A minibinder against CcmA, mutation by mutation

The target was CcmA from Cellvibrionales, the ATP-binding protein of a heme ABC transporter. Its binding site combined a hydrophobic patch beside a short strand, a tryptophan on a helix, and loops offering hydrogen bonds. All structures and binding outcomes described here came from computational prediction, and none was measured.

Target sequence, possibly a single domain: MSTKRLATSKDKALQAEDLMFERNGCTIFSGVNFHLDEGELLLLQGINGCGKSTLLRILTSLMRPHQGFVSSYGVNIHTDRYKYLRNITFIGHQLALKSALSPLDNLCWAASSSKDRQYVFQAMDEMGLSAVSRLPCYRLSAGQLKRVALTRLFLSDAKLWLLDEPFAALDFSGVSIIEKLIERHLSQNGSVLMTSHQDLSLSNIRKIDMSIWCR

Starting binder, 64 residues: MEISDELIKEGIRKLLKEEGESDVDSILKNEKGENMTLEDLMYYLIGNPEKFDKLMEIVYKELQ

Modelled complex:
Amino acid sequence: MSTKRLATSKDKALQAEDLMFERNGCTIFSGVNFHLDEGELLLLQGINGCGKSTLLRILTSLMRPHQGFVSSYGVNIHTDRYKYLRNITFIGHQLALKSALSPLDNLCWAASSSKDRQYVFQAMDEMGLSAVSRLPCYRLSAGQLKRVALTRLFLSDAKLWLLDEPFAALDFSGVSIIEKLIERHLSQNGSVLMTSHQDLSLSNIRKIDMSIWCR
Amino acid sequence: MEISDELIKEGIRKLLKEEGESDVDSILKNEKGENMTLEDLMYYLIGNPEKFDKLMEIVYKELQ
């Protein structure tokens, strides 16, 4: 039996080809080429200002590169943008939380119908949020709000996760919980592309330093 | 064939109303009271195929 898929574009969760992006007339990165396989974790590294967050937003299709293209399973992500968006999970700088609503209300709206309110609450409990689950989000600390946003990973059915500094503002217990979620996702043949400065407990991490593309 | 950002935003408003949200306009605005961009709104929908399917049903009805 084979544990390795055929190496075709249809086996690539993501394929980036010759991406270039400019800000205020200045090239931020160029010549970006990489792929992400099914079941793979790719860690994007680089100094602040090299465009890690911008690249992740381009990979969501919500921002266009100035040159090049991105495909997912052999299809350009802009060909049917909303089909692509429905099949990814993105955790970025913006936490997508309405400050006047509780974490529980925010997360219940985001959850699929198969995940009822009790399921969502259990996910929050796993993230250490049970005591604040019904308080309005504006009462929560930045670290608590980060944990609320990351609870979406428990609720996600998407095979592709795009995570921008998911460990930032987390203590050791929070990092451990997210590492276990990532490990489970990978074991189910899910794919993860992420930025992080933290060492991971996981083995077989592919790393790319974006500084090779920065200008 | 291209679906405008404003058509998608209107589809999101209708989706929220169909799901019983009582203050749809407040949900669609940022903290400054400005209408959220499509990118901002997509952060709430990314990773939920059921909501995207419902959204696209609503949007395609508007195109008829």
């Amino acid at each position: 039996m084979s544990t390795k898929r055929l190496a075709t574009s249809k086996d690539k969760a993501l394929q980036a080809e010759d991406l270039m992006f400019e800000r205020n007339g200045c090239t931020i990165f160029s010549g970006v080429n990489f792929h992400l396989d099914e079941g793979e974790l790719l860690l994007l590294q680089g100094i602040n200002g090299c465009g890690k967050s911008t690249l992740l937003r381009i990979l969501t299709s919500l921002m266009r590169p100035h040159q090049g293209f991105v495909s997912s399973y052999g299809v350009n992500i802009h060909t049917d943008r909303y089909k692509y968006l429905r099949n990814i999970t993105f955790i970025g700088h913006q936490l997508a939380l309405k400050s006047a609503l509780s974490p529980l209300d925010n997360l219940c709206w985001a959850a699929s119908s198969s995940k009822d309110r009790q399921y969502v609450f259990q996910a929050m409990d796993e993230m250490g949020l049970s005591a604040v689950s019904r308080l309005p989000c504006y009462r929560l600390s930045a670290g608590q709000l980060k944990r609320v946003a990351l609870t979406r990973l428990f609720l996600s059915d998407a095979k592709l996760w795009l995570l921008d500094e998911p460990f930032a503002a987390l203590d050791f217990s929070g990092v451990s919980i997210i590492e276990k979620l990532i490990e489970r996702h990978l074991s189910q043949n899910g794919s993860v592309l992420m930025t992080s400065h933290q060492d991971l407990s996981l083995s077989n991490i592919r790393k790319i330093d974006m500084s090779i593309w920065c200008r | 064939m291209e679906i405008s950002d404003e058509l998608i935003k209107e589809g999101i408003r209708k989706l929220l109303k169909e799901e019983g949200e009582s203050d749809v306009d407040s949900i669609l605005k940022n903290e400054k009271g400005e209408n959220m961009t499509l990118e901002d709104l997509m952060y709430y929908l990314i990773g939920n195929p059921e909501k995207f399917d419902k959204l696209m049903e609503i949007v395609y009805k508007e195109l008829q």

At the start, binder residues Met42, Tyr43, Ile46 and Phe52 covered the patch formed by target Leu62, Tyr82, Leu85 and the strand from Ile88 to Phe90. Binder Leu16, Tyr44 and Leu45 gathered around target Trp109. Each mutant was made from, and compared with, the best design so far, called the baseline.

Mutant 1. Phe52 to Ile, in the binder's fourth helix, was computed to be positive for binding. Isoleucine lay against the same target residues as phenylalanine had, Tyr82, Leu85 and Arg86, while binder Ile46 gained contact with target Leu62. The smaller, branched side chain may have let this hydrophobic face settle more comfortably. The mutation was kept.

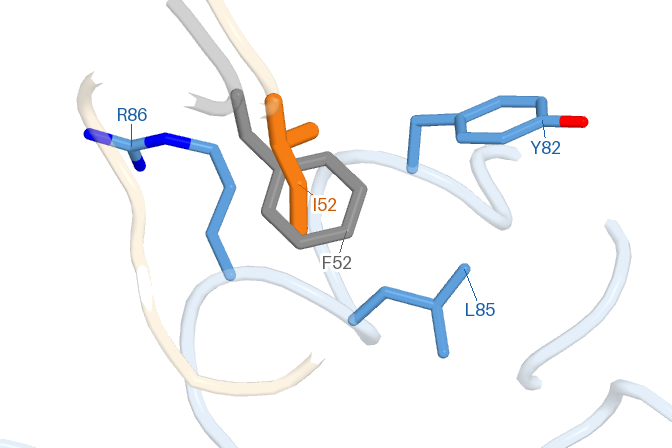
Phe52 to Ile beside target Tyr82, Leu85 and Arg86, with the old side chain gray, the new one orange and target residues blue. Only one of the repeated predictions is pictured each time, with dashes for its possible hydrogen bonds; the description keeps to bonds found in a majority of the models.

Mutant 2. With Ser26 to Ile and Ile46 to Met together, predicted binding moved upward. In the second helix, Ser26 had lacked a steady partner, whereas isoleucine reached target Leu101. At loop position 46, methionine preserved the contacts with target Leu62, Leu85, Ile88, Thr89 and Phe90. Binder Ile27 also met target Trp109, though binder Lys51 stopped packing there. Added hydrophobic coverage plausibly helped, but neither mutation could be credited alone. Both entered the baseline.

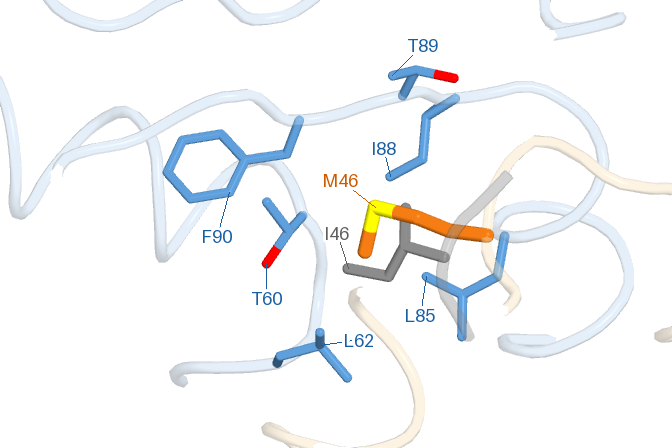
Ile46 to Met among target Thr60, Leu62, Leu85, Ile88, Thr89 and Phe90.

Mutant 3. The binder carrying Leu16 to Phe and Met46 to Gln underperformed the baseline in predicted binding. Position 16, in the first helix, stayed against target Trp109. Gln46 retained target Thr89 and Phe90 and hydrogen-bonded to the latter's backbone, but lost Leu62, Leu85 and Ile88. A polar amide probably suited that greasy patch poorly, although the bulkier Phe16 could also have contributed. Both mutations were dropped.

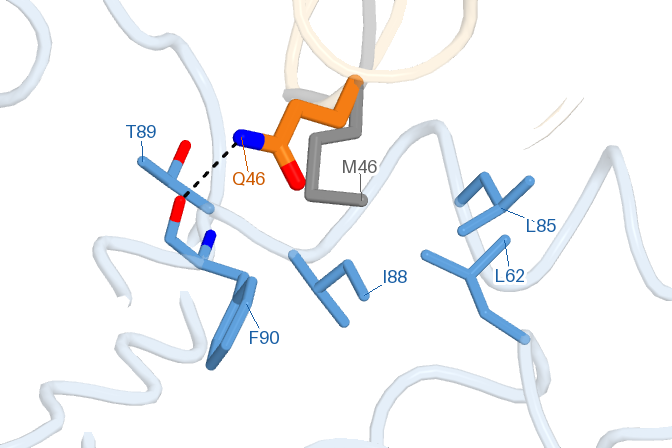
Met46 to Gln with target Leu62, Leu85, Ile88, Thr89 and Phe90.

Mutant 4. Gly47 to His was computed to be strongly negative for binding. This loop glycine had made backbone-to-backbone hydrogen bonds with target Leu85, Ile88 and Asp157. Histidine lost all of them and rested against target Arg152. Glycine permits close approaches and backbone angles that other residues find difficult, so a large side chain likely disrupted the loop's fit. Glycine stayed.

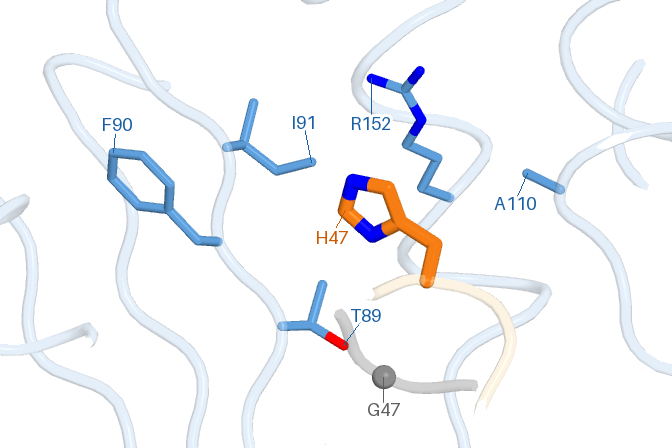
Gly47 to His near target Thr89, Phe90, Ile91, Ala110 and Arg152, with the old binder overlaid on the new pose.

Mutant 5. For Leu38 to Lys, in the third helix, the predicted direction of binding was downward. Leucine had only grazed target Arg81 and Tyr82, but lysine brought a positive charge close to that arginine, making repulsion a likely cause. Binder Tyr44 also lost its hold on target Ala96. Even a lightly engaged position appeared sensitive to neighboring charge, and the mutation was discarded.

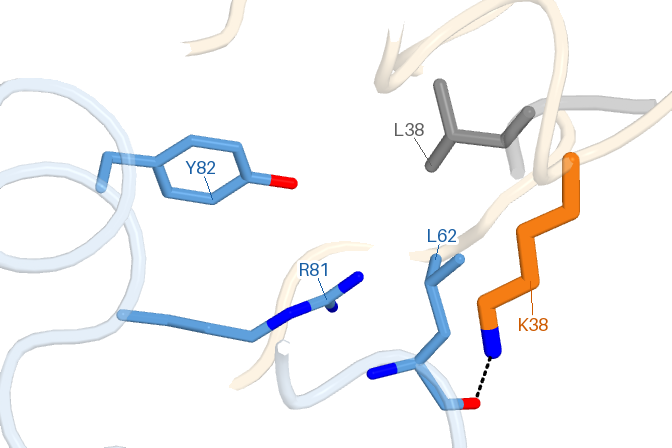
Leu38 to Lys near target Leu62, Arg81 and Tyr82.

Mutant 6. Carrying Met46 to Pro, the binder fell far below the baseline in modelled binding. Methionine had spanned the target's hydrophobic patch, whereas the proline mutant could not be placed reliably, leaving no new contacts to interpret. Proline's short ring restricts the backbone, and it may have both removed packing and distorted the loop leading into binder Gly47. Methionine was retained.

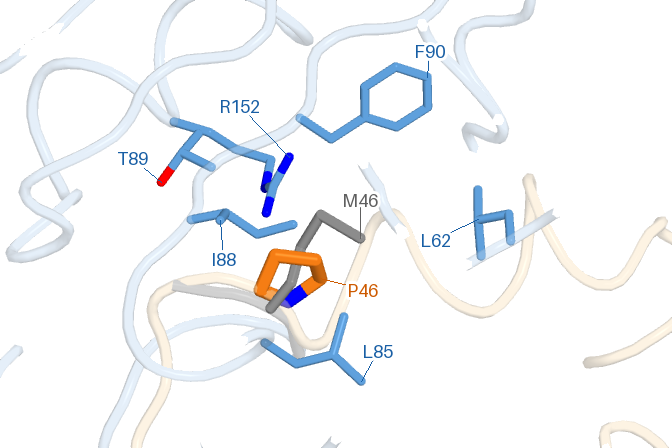
Met46 to Pro with target Leu62, Leu85, Ile88, Thr89, Phe90 and Arg152.

Mutant 7. Computed against the baseline, Glu31 to Val was sharply negative for binding. The loop glutamate had hydrogen-bonded to target Ser99, which valine could only lean against. Farther away, binder Gly47 and Pro49 lost their contacts with target Asp157. A hydrophobic side chain branched close to the backbone may have shifted the loop and the binder's seating, so the lost bond to Ser99 need not have been the cause. Valine was not adopted.

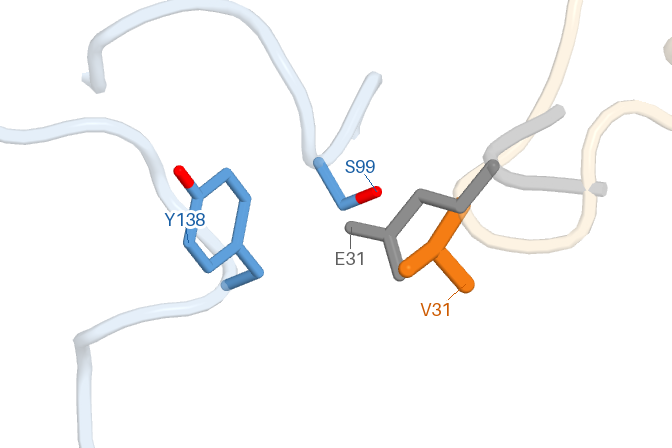
Glu31 to Val near target Ser99 and Tyr138, with the old binder overlaid on the new pose.

Mutant 8. Asp40 to Glu, in the third helix, sent predicted binding upward. Aspartate had scarcely reached target Gln94, while glutamate both lay against it and formed a hydrogen bond. One extra methylene apparently brought the same charged group within reach of the target's amide. Although binder Lys51 lost a hydrogen bond to the backbone of target Trp109, this mutant became the baseline.

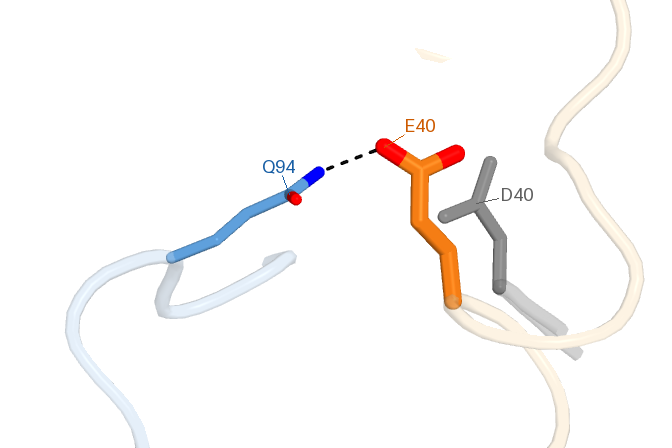
Asp40 to Glu beside target Gln94.

Mutant 9. The binder with Asn48 to Glu roughly matched the baseline in predicted binding. The loop asparagine had bonded to the backbone of target Ala110 and touched Ser112. Glutamate instead touched target Ala111, bonded to the Ser112 backbone and formed a salt bridge with Lys115, but also approached the negatively charged Asp157. Attraction and repulsion may have cancelled, and Asn48 remained.

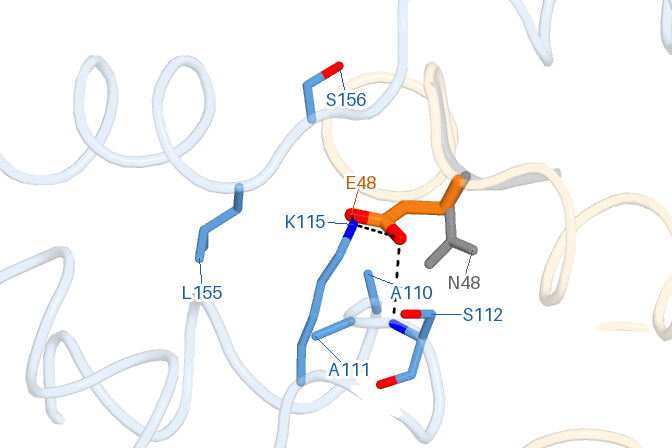
Asn48 to Glu among target Ala110, Ala111, Ser112, Lys115, Leu155 and Ser156.

Mutant 10. Asn35 to Glu was computed to be essentially flat for binding. Neither side chain at this loop position made lasting contact with the target, so the added charge presumably had little to act on. The baseline was unchanged.

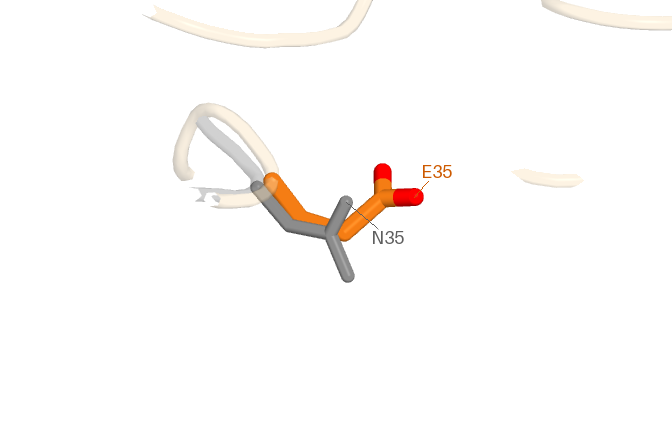
Asn35 to Glu, with no target residue close enough to draw.

Mutant 11. With Met36 to Ala, the direction of predicted binding was upward. The loop methionine had rested on target Lys98, which alanine only brushed. Elsewhere, binder Glu40 gained contact with target Ala96, and binder Asp23 met target Leu101 while nearing the like-charged Asp105. Binder Tyr44 lost hydrogen bonds to target Ala96 and Asn106. Removing bulk may have allowed a better overall fit, but these mixed changes did not clearly explain the gain. Alanine was carried forward.

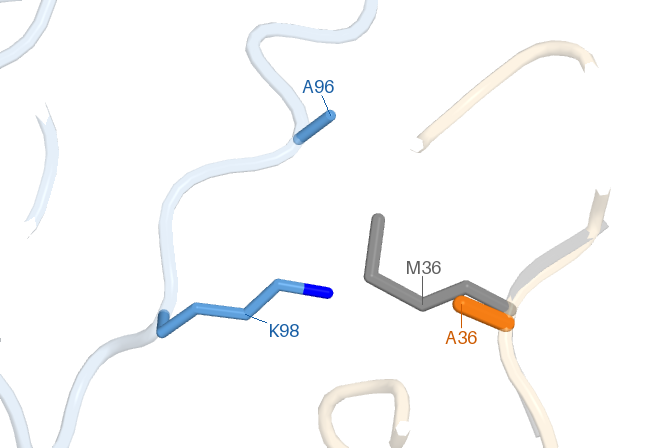
Met36 to Ala near target Ala96 and Lys98.

Mutant 12. The version carrying Glu31 to Lys was about level with the baseline in modelled binding. By this stage Glu31 only skimmed target Leu97 and Ser99, and lysine found no steady partner. A negative charge therefore seemed unnecessary here. Valine's earlier penalty might have reflected its shape or hydrophobicity, though the baselines differed. Glutamate stayed.

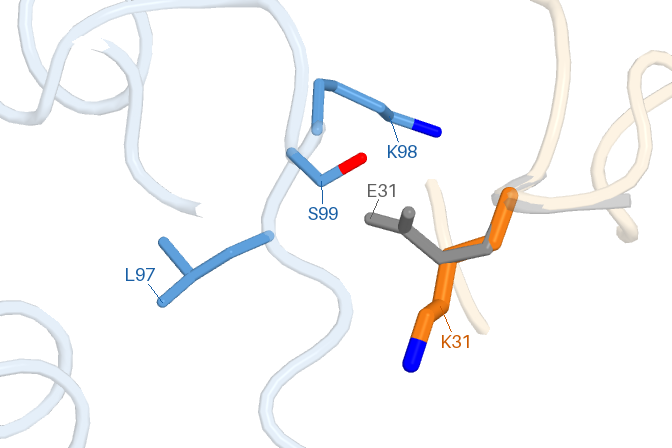
Glu31 to Lys near target Leu97, Lys98 and Ser99.

Mutant 13. Glu21 to Arg came out about flat for computed binding. The loop glutamate had hardly met target Trp109, whereas arginine lay against it, as arginines often do with aromatic rings. Meanwhile, binder Glu40 lost its hydrogen bond to target Gln94, and binder Asp23 moved away from target Leu101 and Asp105. These changes may have offset one another, and the mutation was left out.

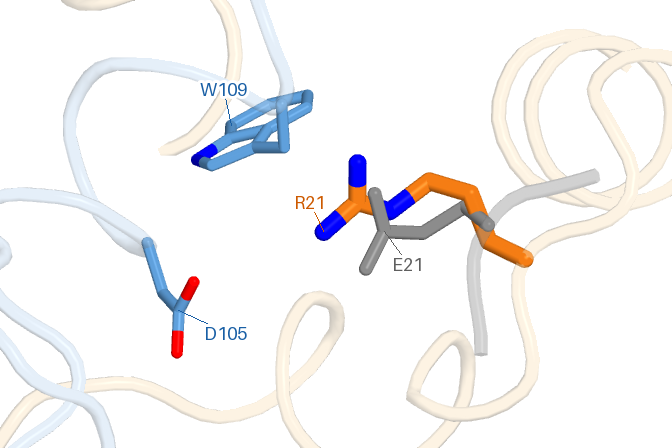
Glu21 to Arg beside target Asp105 and Trp109.

Mutant 14. Asp23 to Asn moved predicted binding in neither direction appreciably. The neutral amide kept this loop's contact with target Leu101 and removed the like-charge pairing with target Asp105. Any relief may have been small, or balanced by binder Glu40 losing its hydrogen bond to target Gln94 and its contact with Ala96. Aspartate was retained.

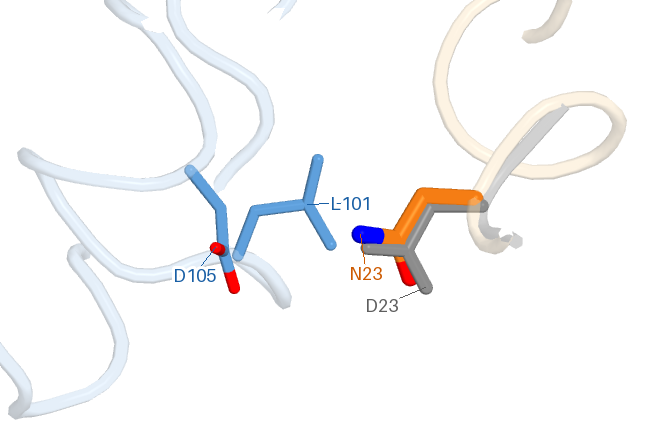
Asp23 to Asn beside target Leu101 and Asp105.

Mutant 15. With Lys29 to Asn, the binder approximately matched the baseline in predicted binding. This loop position hydrogen-bonded to target Lys98 through its own backbone both before and after, which probably explained why the side chain mattered little. The mutation was not kept.

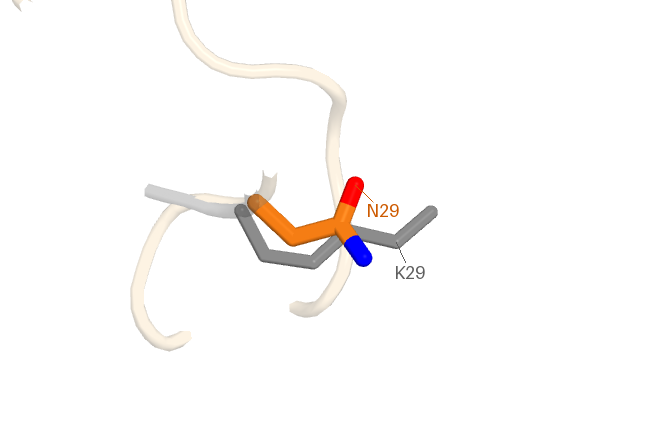
Lys29 to Asn, shown without any target residues.

Mutant 16. Leu41 to Tyr, in the third helix, was computed to be heavily negative for binding. Leucine had only lightly touched target Trp109, and tyrosine made no consistent target contact. Its neighbors rearranged: binder Glu40 lost its interactions with target Gln94 and Ala96, and binder Tyr44 switched its hydrogen bond from the backbone of target Leu95 to that of Ala96. The larger ring may have disturbed the binder's own packing, though the contacts alone did not account for so large a drop. Leucine stayed.

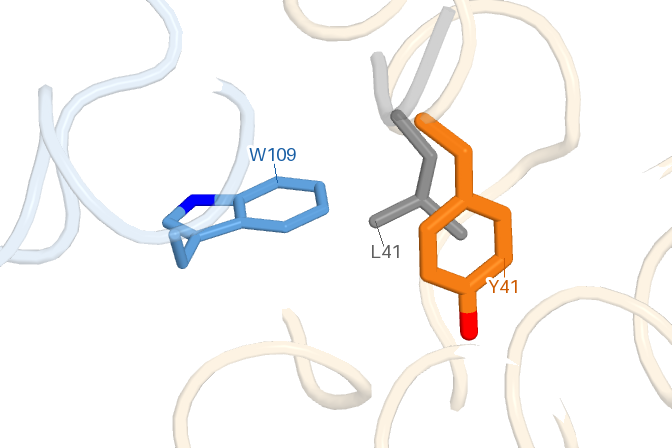
Leu41 to Tyr near target Trp109.

The best design overall was mutant 11, which carried Ser26 to Ile, Met36 to Ala, Asp40 to Glu, Ile46 to Met and Phe52 to Ile. Its predicted binding was far better than that of the starting binder, and its interface was modelled with confidence.

Final sequence: MEISDELIKEGIRKLLKEEGESDVDIILKNEKGENATLEELMYYLMGNPEKIDKLMEIVYKELQ

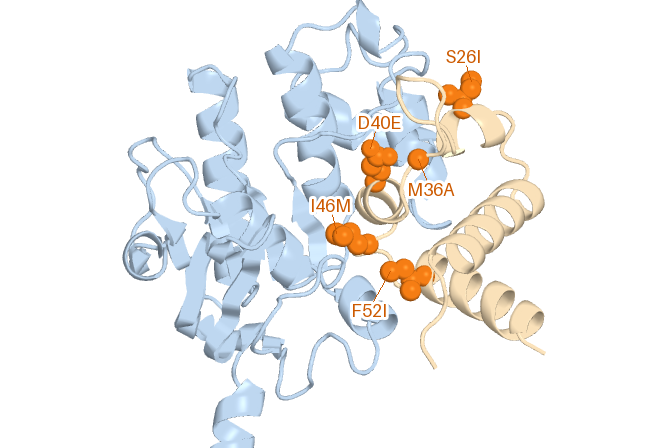
The final complex, with the target pale blue, the binder pale orange and side chains differing from the start as orange spheres.

Taken together, the predictions favored an interface carried by the binder's third helix, the following loop and the fourth helix. Nonpolar or aromatic side chains at binder positions 42, 43, 46 and 52 covered the target patch from Leu62 and Tyr82 to Phe90, with isoleucine preferred over phenylalanine at 52. Binder Leu16, Ile27, Tyr44 and Leu45 surrounded target Trp109, and binder Ile26 covered target Leu101, although Ile26 and Met46 were only shown to help as a pair. Glycine at 47 let the two backbones bond directly.

Around that core, the predictions favored glutamate at binder position 40, long enough to reach target Gln94, and a small alanine at 36. Binder Glu39 and Asp53 formed salt bridges with target Arg57 and Arg86, respectively, though neither was varied. The polar swaps tried at binder positions 21, 23, 29, 35 and 48 made little difference. The choices to avoid, by these predictions, were proline and possibly glutamine at 46, a bulky residue such as histidine at 47, tyrosine at 41, valine at 31, and a positive charge at 38 beside target Arg81.